# Fitting a helical minibinder to an enterobacterial cytoplasmic protein

A surface that mixes hydrocarbon with polar groups poses a double problem: a binder must cover the oily patches closely without stranding a charge or hydrogen-bonding group away from water. The target here, a cytoplasmic protein from Enterobacteriaceae (possibly a single domain of it), offered such a surface, built from helices rich in leucine and loops bearing tyrosines.

Target sequence: MNFYQTDTLSAVVARLRELSHEYRYCENTLAQLCDAGEKALRIHTEDAYNTFMSQCGSTLADINVNL

Starting binder, 93 residues: SSESREEVLDRVLRIIIMIRLQIILITILIYLFLGDNGDEEEIIRMIRRIRRRYVRKAIRIIRRILRAAEGGDEEEEEEVEEILEELLEEEED

Predicted starting complex, target first:
Amino acid sequence: MNFYQTDTLSAVVARLRELSHEYRYCENTLAQLCDAGEKALRIHTEDAYNTFMSQCGSTLADINVNL
Amino acid sequence: SSESREEVLDRVLRIIIMIRLQIILITILIYLFLGDNGDEEEIIRMIRRIRRRYVRKAIRIIRRILRAAEGGDEEEEEEVEEILEELLEEEED
């Protein structure tokens, strides 16, 4: 995981934590994604970064199907 | 079939929640994918355009639900639309 990816992922995790407190109706989903992002930061590999992107994309796809 | 007022409002609330989550997820994905390769100003414009599209889609869906419900209430429809338009203002800040 390069420097820019680490910096971007850190900012995203921080934002997810803020949003999980602001949007109570989405709290569980946002907290789970935040935890996944923190895990990717700990692993610190390109594969972990891409896995987190896939998790976000899968969550978005599930929402789109339900609309 | 006759859907109760509580059931109609529950469907509306779920749509508002889903649209908020979609906007959050798309914003995150854009930053994760484009990272340091994109012009920040252009990224913000892209996010605003996508947010506007999702909010307008939500308004159309909710209008359809409220107009199909028995005893449609024009005031209730206007209140929901104001809530959704506020999402556009919140995301700009």

All structures, and every gain or loss in binding, came from computation and were not checked by experiment.

The binder began with its first helix laid along the target. At each step, a script made substitutions in the working design, the best found so far, and a variant took over that role only if it was predicted to bind more tightly.

## The first helix and its flanks

Step 1 put phenylalanine in place of binder Leu21 and isoleucine in place of Leu29, and the variant was predicted to bind far more weakly. Leu21 had rested against target Cys26, Leu30 and Ile63, and Leu29 against target Met53 and Cys56. No reliable binding pose emerged. A larger ring or a shifted branch may have spoiled the fit.

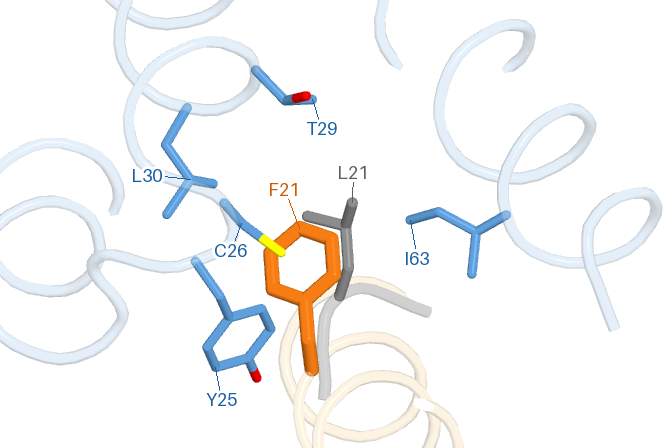
Phenylalanine (new, orange) in place of Leu21 (old, gray), with target Tyr25, Cys26, Thr29, Leu30 and Ile63 in blue. Throughout, dashed lines are the polar contacts of just the one model drawn; a bond that most other predictions lack is treated as absent in the text.

In step 2, lysine in place of binder Ile28 was predicted to destabilize the complex severely. The isoleucine had covered target Val12 and Leu16, and the variant could not be placed with confidence. Burying a charge against hydrocarbon is costly, which probably explains the loss.

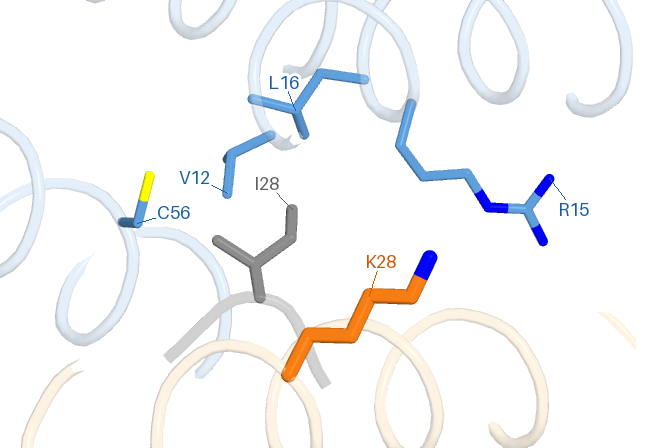
Lysine in place of Ile28, near target Val12, Arg15 and Leu16.

With proline in place of binder Glu40, step 3 left the modelled interaction essentially unchanged. Neither side chain at this second-helix position made lasting contact with the target.

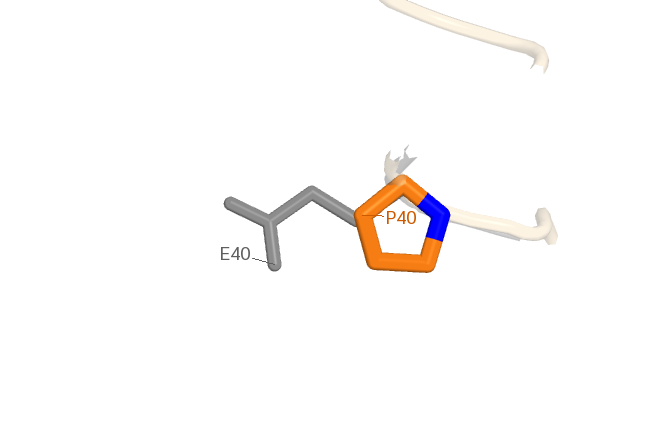
Proline in place of Glu40, with the old binder laid onto the new pose and no target residue close by.

Step 4 combined isoleucine in place of binder Gln22 with tyrosine in place of Leu29, and the modelled interaction got weaker. Gln22 had touched target Leu60 and Ile63 and hydrogen-bonded to Asn64, whereas isoleucine met only Ile63 and Leu67. The tyrosine kept target Met53 but lost Cys56. Either substitution could have been responsible.

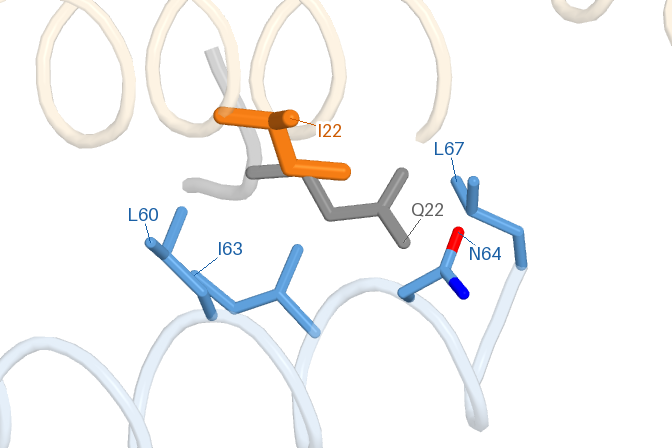
Isoleucine in place of Gln22, with target Leu60, Ile63, Asn64 and Leu67.

Step 5, tyrosine in place of binder Gln22 alone, was predicted to bind more weakly. The ring retained target Leu60 and Ile63 but gave up Asn64, suggesting that a slender, flexible side chain suited this spot better.

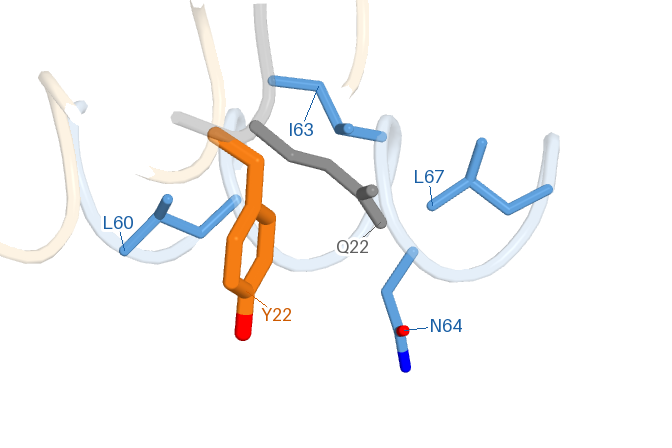
Tyrosine in place of Gln22, with target Leu60, Ile63, Asn64 and Leu67.

Phenylalanine in place of both binder Leu25 and Tyr54, in step 6, was predicted to destabilize the complex. Leu25 had touched target Thr59 and Leu60, and the ring additionally reached Leu16, Leu30, Leu33, Cys56 and Ile63. Position 54 had no persistent contact in either form. Meanwhile, binder Ile28 lost target Leu16 and binder Leu32 lost target Val12, so the ring may have gained its contacts at its neighbours' expense.

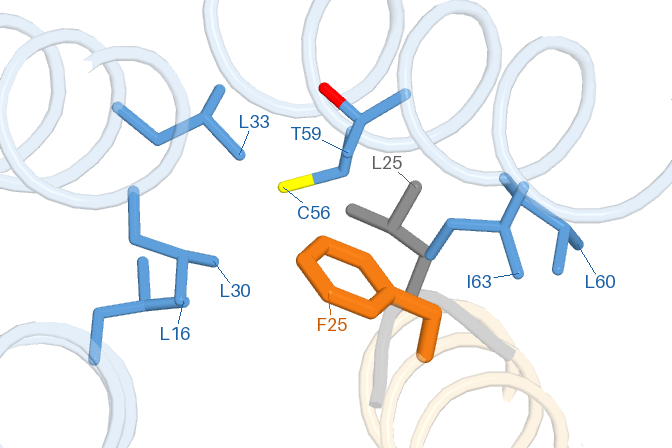
Phenylalanine in place of Leu25, among target Leu16, Leu30, Cys56, Leu60 and Ile63.

Step 7 brought phenylalanine in place of binder Met18, glutamine in place of Leu29 and aspartate in place of Glu90. The modelled interaction got much weaker, with no trustworthy pose. Met18 had lain on target Ile63 and Leu67, while Glu90 only grazed target Tyr23. A polar amide against target Met53 and Cys56 was one plausible cause, though it was not tested alone.

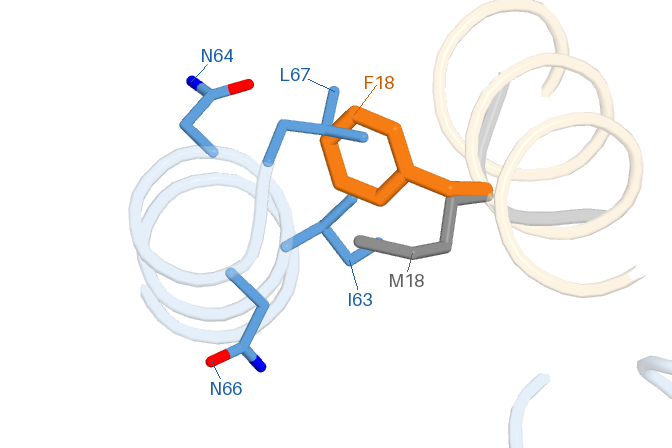
Phenylalanine in place of Met18, laid onto the earlier pose beside target Ile63, Asn64, Asn66 and Leu67.

In step 8, isoleucine in place of binder Leu13 and leucine in place of Ile19 made little difference to predicted binding. The original residues had only brushed target Tyr25 and Leu67, respectively, and their replacements made no regular contact. The starting sequence remained the working design.

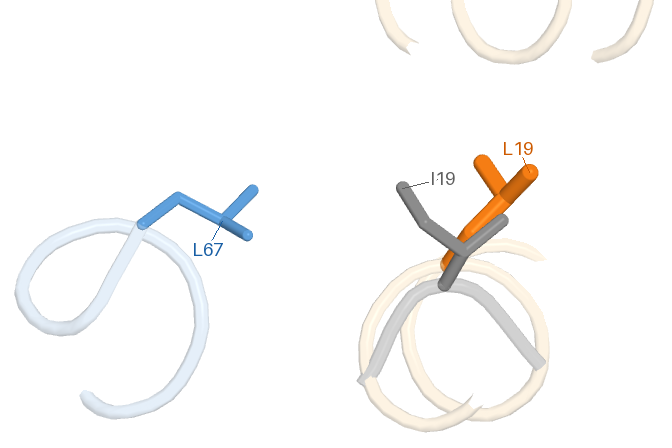
Leucine in place of Ile19, near target Leu67.

## The tyrosine loop and the adjoining helices

Step 9, serine in place of binder Ile17, was predicted to bind more tightly. Isoleucine had simply leaned on target Tyr25. Serine formed hydrogen bonds with it, one involving backbone, and binder Met18 gained both a backbone hydrogen bond and packing with the same tyrosine. The smaller, polar residue apparently let Tyr25 settle against the helix. This variant became the working design.

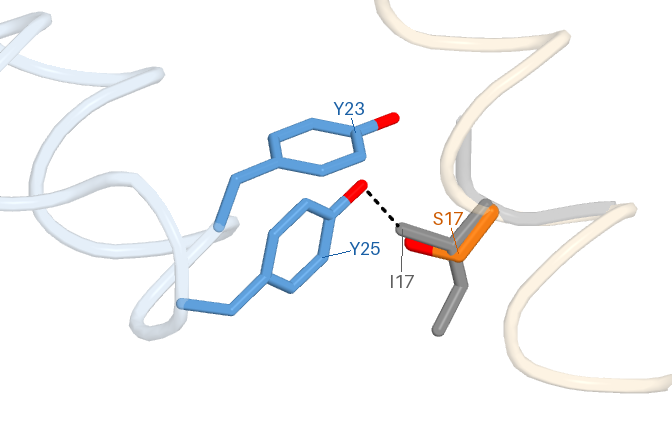
Serine in place of Ile17 beside target Tyr23 and Tyr25, with the old binder laid onto the new pose.

Tyrosine in place of binder Leu21 and alanine in place of Leu25, in step 10, were predicted to destabilize the complex greatly. Leu21 had been enclosed by target Leu19, Tyr23, Cys26, Leu30 and Ile63, and Leu25 had covered target Leu60. The variant found no convincing pose, perhaps because it crowded one site while leaving a gap at the other.

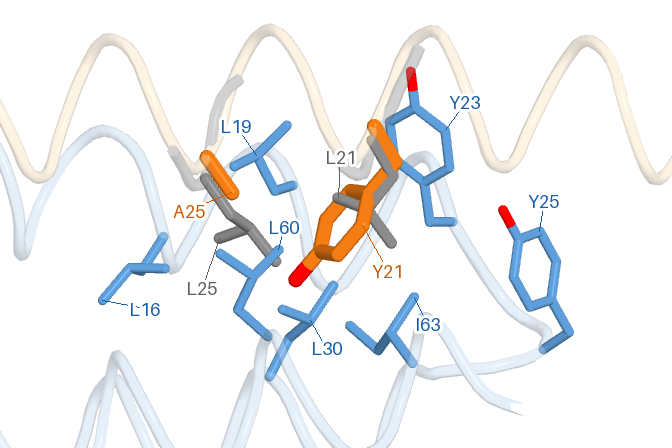
Tyrosine in place of Leu21 and alanine in place of Leu25, laid onto the earlier pose near target Leu19, Leu30, Leu60 and Ile63.

For step 11, with arginine in place of binder Ser17 and valine in place of Ile24, the prediction was weaker binding. Valine still touched target Leu19. Arginine lay against target Tyr25 and kept the backbone hydrogen bond, but serine's other bond disappeared, as did that of binder Met18. This pointed toward position 17 without isolating it.

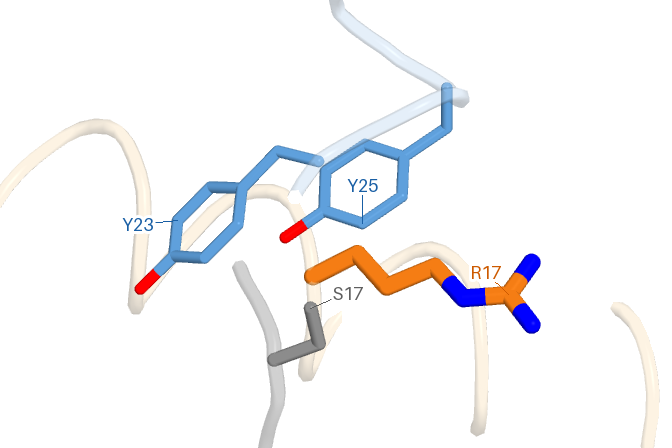
Arginine in place of Ser17, with target Tyr23 and Tyr25.

Step 12 placed aspartate in place of binder Tyr31 and leucine in place of Lys57, and the modelled interaction got far weaker. Position 31 only skimmed the target, near Thr8, before and after. Leucine could not reproduce the hydrogen bond from Lys57 to target Asn64. Binder Gly35 also lost its backbone bond to target Tyr4, and binder Ile61 its contact with target Leu67, so both ends of the interface seemed to loosen.

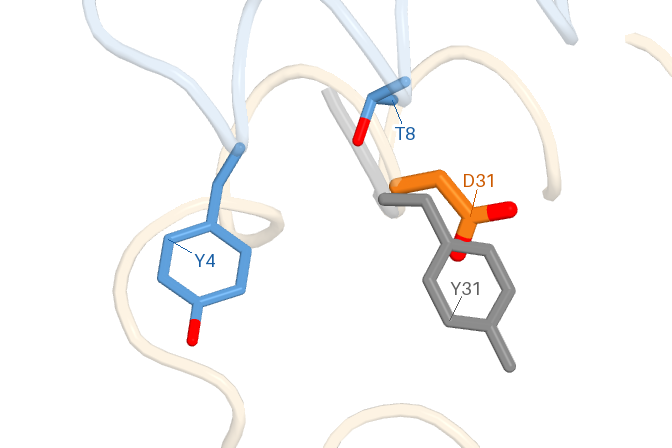
Aspartate in place of Tyr31, near target Tyr4 and Thr8.

Alanine in place of binder Ile24, in step 13, was predicted to bind about as well as the working design and was not kept. Even a methyl group reached target Leu19, and binder Ile28 picked up target Arg15 and Leu16. A large hydrophobic side chain appeared unnecessary at position 24.

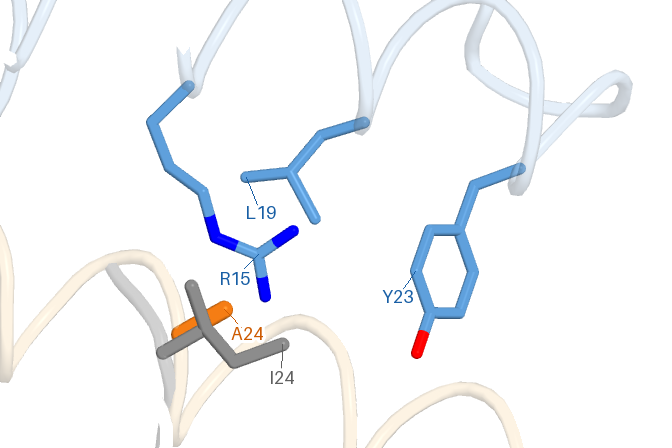
Alanine in place of Ile24, with target Arg15, Leu19 and Tyr23.

Step 14 introduced valine in place of binder Leu21, tryptophan in place of Ile24 and alanine in place of Lys57. The variant was predicted to bind much more weakly. Valine fell short of target Leu19 and Tyr23, tryptophan spread over target Arg15 and Leu19, and alanine lost target Asn64. The hydrogen bonds from binder Ser17 and Met18 to target Tyr25 also vanished, and a new one from binder Asp10 evidently did not compensate.

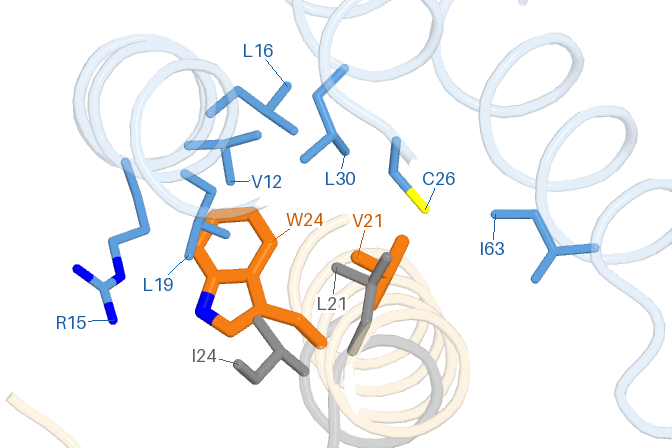
Valine in place of Leu21 and tryptophan in place of Ile24, with target Arg15, Leu19, Cys26, Leu30 and Ile63.

In step 15, phenylalanine in place of binder Leu21, tryptophan in place of Ile28 and alanine in place of Ile61 were predicted to destabilize the complex sharply. No dependable pose was found. Two bulky rings may have overfilled the sites at target Leu30 and Val12, while alanine removed most of the side chain that had covered target Leu67.

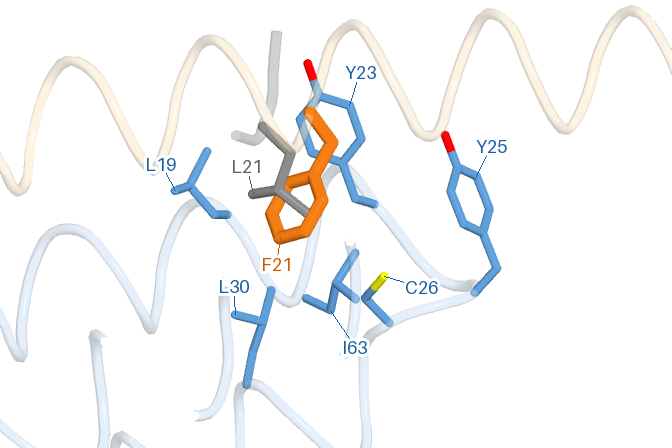
Phenylalanine in place of Leu21, with target Leu19, Tyr23, Tyr25, Cys26, Leu30 and Ile63.

## The target's C-terminus and the interface edges

With lysine in place of binder Met18 and methionine in place of Gln22, in step 16, the modelled interaction got stronger. Met18 had contacted target Tyr25 and Leu67. Lysine laid its hydrocarbon stem on target Ile63 and Leu67 and hydrogen-bonded to the backbone of Asn66. Methionine kept glutamine's packing on target Leu60, Ile63 and Asn64 and added Leu67. Better coverage of the target's C-terminus probably outweighed the loss of the hydrogen bonds to target Tyr25. Both substitutions were carried forward, their separate contributions unknown.

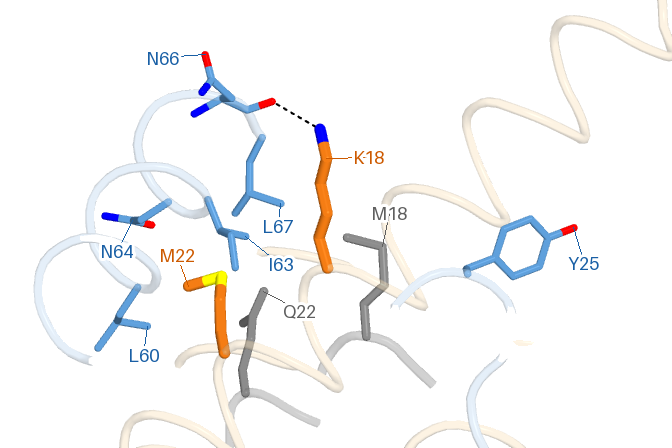
Lysine in place of Met18 and methionine in place of Gln22, with target Tyr25, Leu60, Ile63, Asn64, Asn66 and Leu67.

Step 17, glutamate in place of binder Arg20 and phenylalanine in place of Leu29, was predicted to bind far more weakly. Arg20 had lain against target Tyr23, and Leu29 against target Met53, Cys56 and Gly57. The variant's position on the target was uncertain. Crowding at 29 or the charge reversal at 20 could have been the cause.

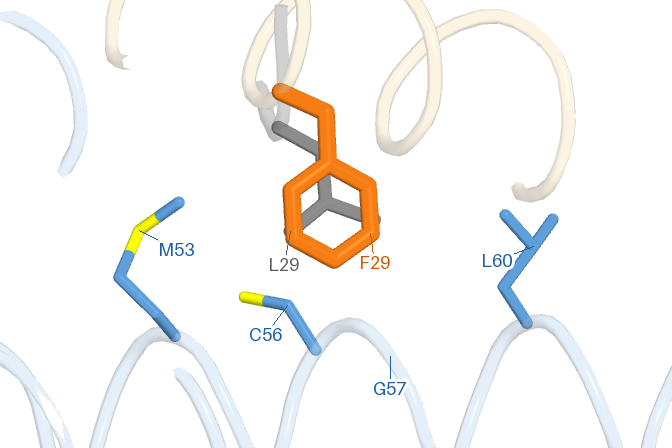
Phenylalanine in place of Leu29, with target Met53, Cys56, Gly57 and Leu60.

Leucine in place of binder Ile61, in step 18, was predicted to destabilize the complex. Isoleucine had sat against target Leu67, but leucine scarcely reached it, and binder Lys57 lost that contact too. Since the two side chains are isomers, the position of the branch seemed to matter.

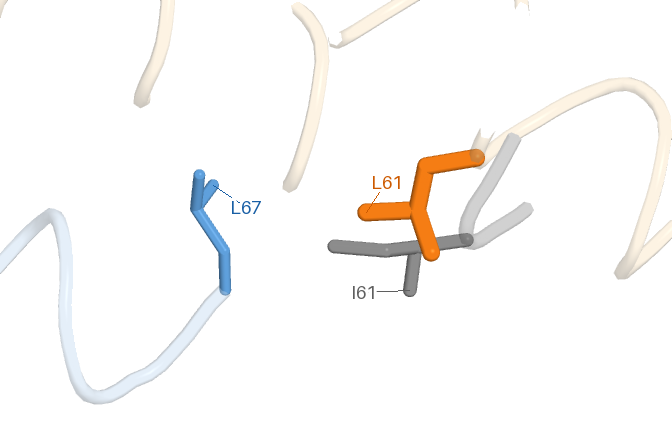
Leucine in place of Ile61, beside target Leu67.

Step 19 put arginine in place of binder Leu13, glutamate in place of Ile24 and glutamate in place of Asp36, and the variant was predicted to bind more tightly. Position 13 stayed clear of the target. Glu24 gave up target Tyr23 but kept Leu19 and formed a salt bridge with Arg15. Glu36, longer than aspartate, retained target Tyr4 and reached Asn2 with a hydrogen bond. Binder Ser17 and Lys18 also hydrogen-bonded to target Tyr25. These polar pairings plausibly explained the gain, and all three substitutions were kept.

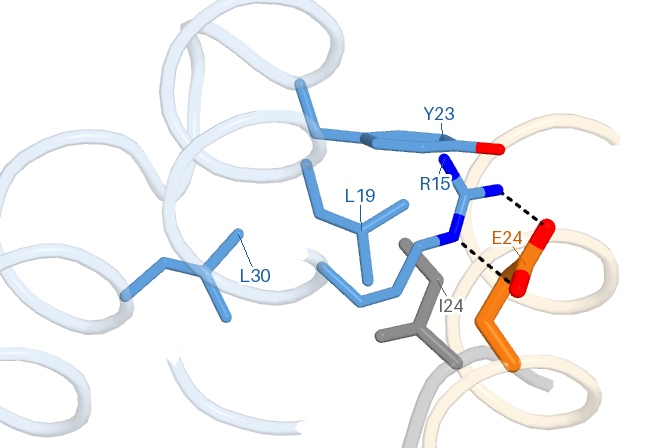
Glutamate in place of Ile24, with target Arg15, Leu19, Tyr23 and Leu30.

## What the target wants from a binder

The best design overall combined the substitutions of steps 9, 16 and 19. It was predicted to bind far more tightly than the starting sequence, with a confidently modelled interface.

Final binder: SSESREEVLDRVRRIISKIRLMIELITILIYLFLGENGDEEEIIRMIRRIRRRYVRKAIRIIRRILRAAEGGDEEEEEEVEEILEELLEEEED

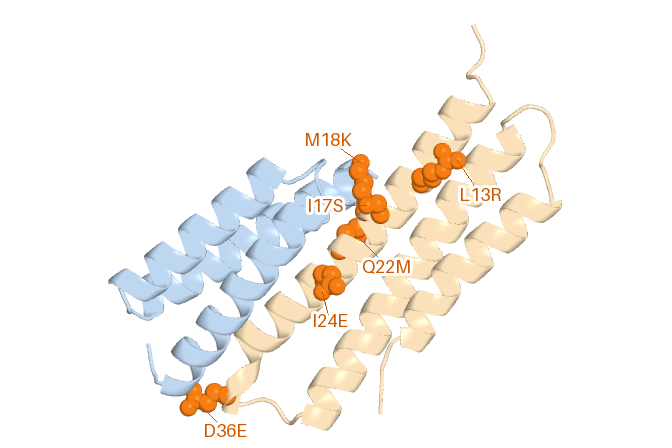
The final complex, with the target in pale blue, the binder in pale orange and the side chains that differ from the start as orange spheres.

The predictions favored an aliphatic core along the binder's first helix: Leu21 against target Cys26, Leu30 and Ile63, Leu25 on target Leu60, Ile28 on target Val12 and Leu16, and Leu29 on target Met53 and Cys56. Binder Leu32 and Phe33, never varied, extended this stripe across target Met53. Every variant with an aromatic ring at 21, 25, 28 or 29 fared worse in the models, although each also carried other substitutions. Lysine at 28 was strongly disfavored on its own.

Around the target's C-terminus, the predictions favored long, flexible side chains at binder positions 18 and 22, here lysine and methionine, and disfavored tyrosine at 22. From the second helix, isoleucine at 61 suited target Leu67 better than leucine. Lys57, paired with target Asn64, appeared worth keeping, though it was never changed alone.

At the edges, the predictions favored polar residues with a specific partner: a small serine at binder position 17 for target Tyr25 and, tested only within one combined step, glutamates at 24 for target Arg15 and at 36 for target Asn2. The preferred binder thus kept charge and extra bulk out of the core and placed its polar groups around the rim.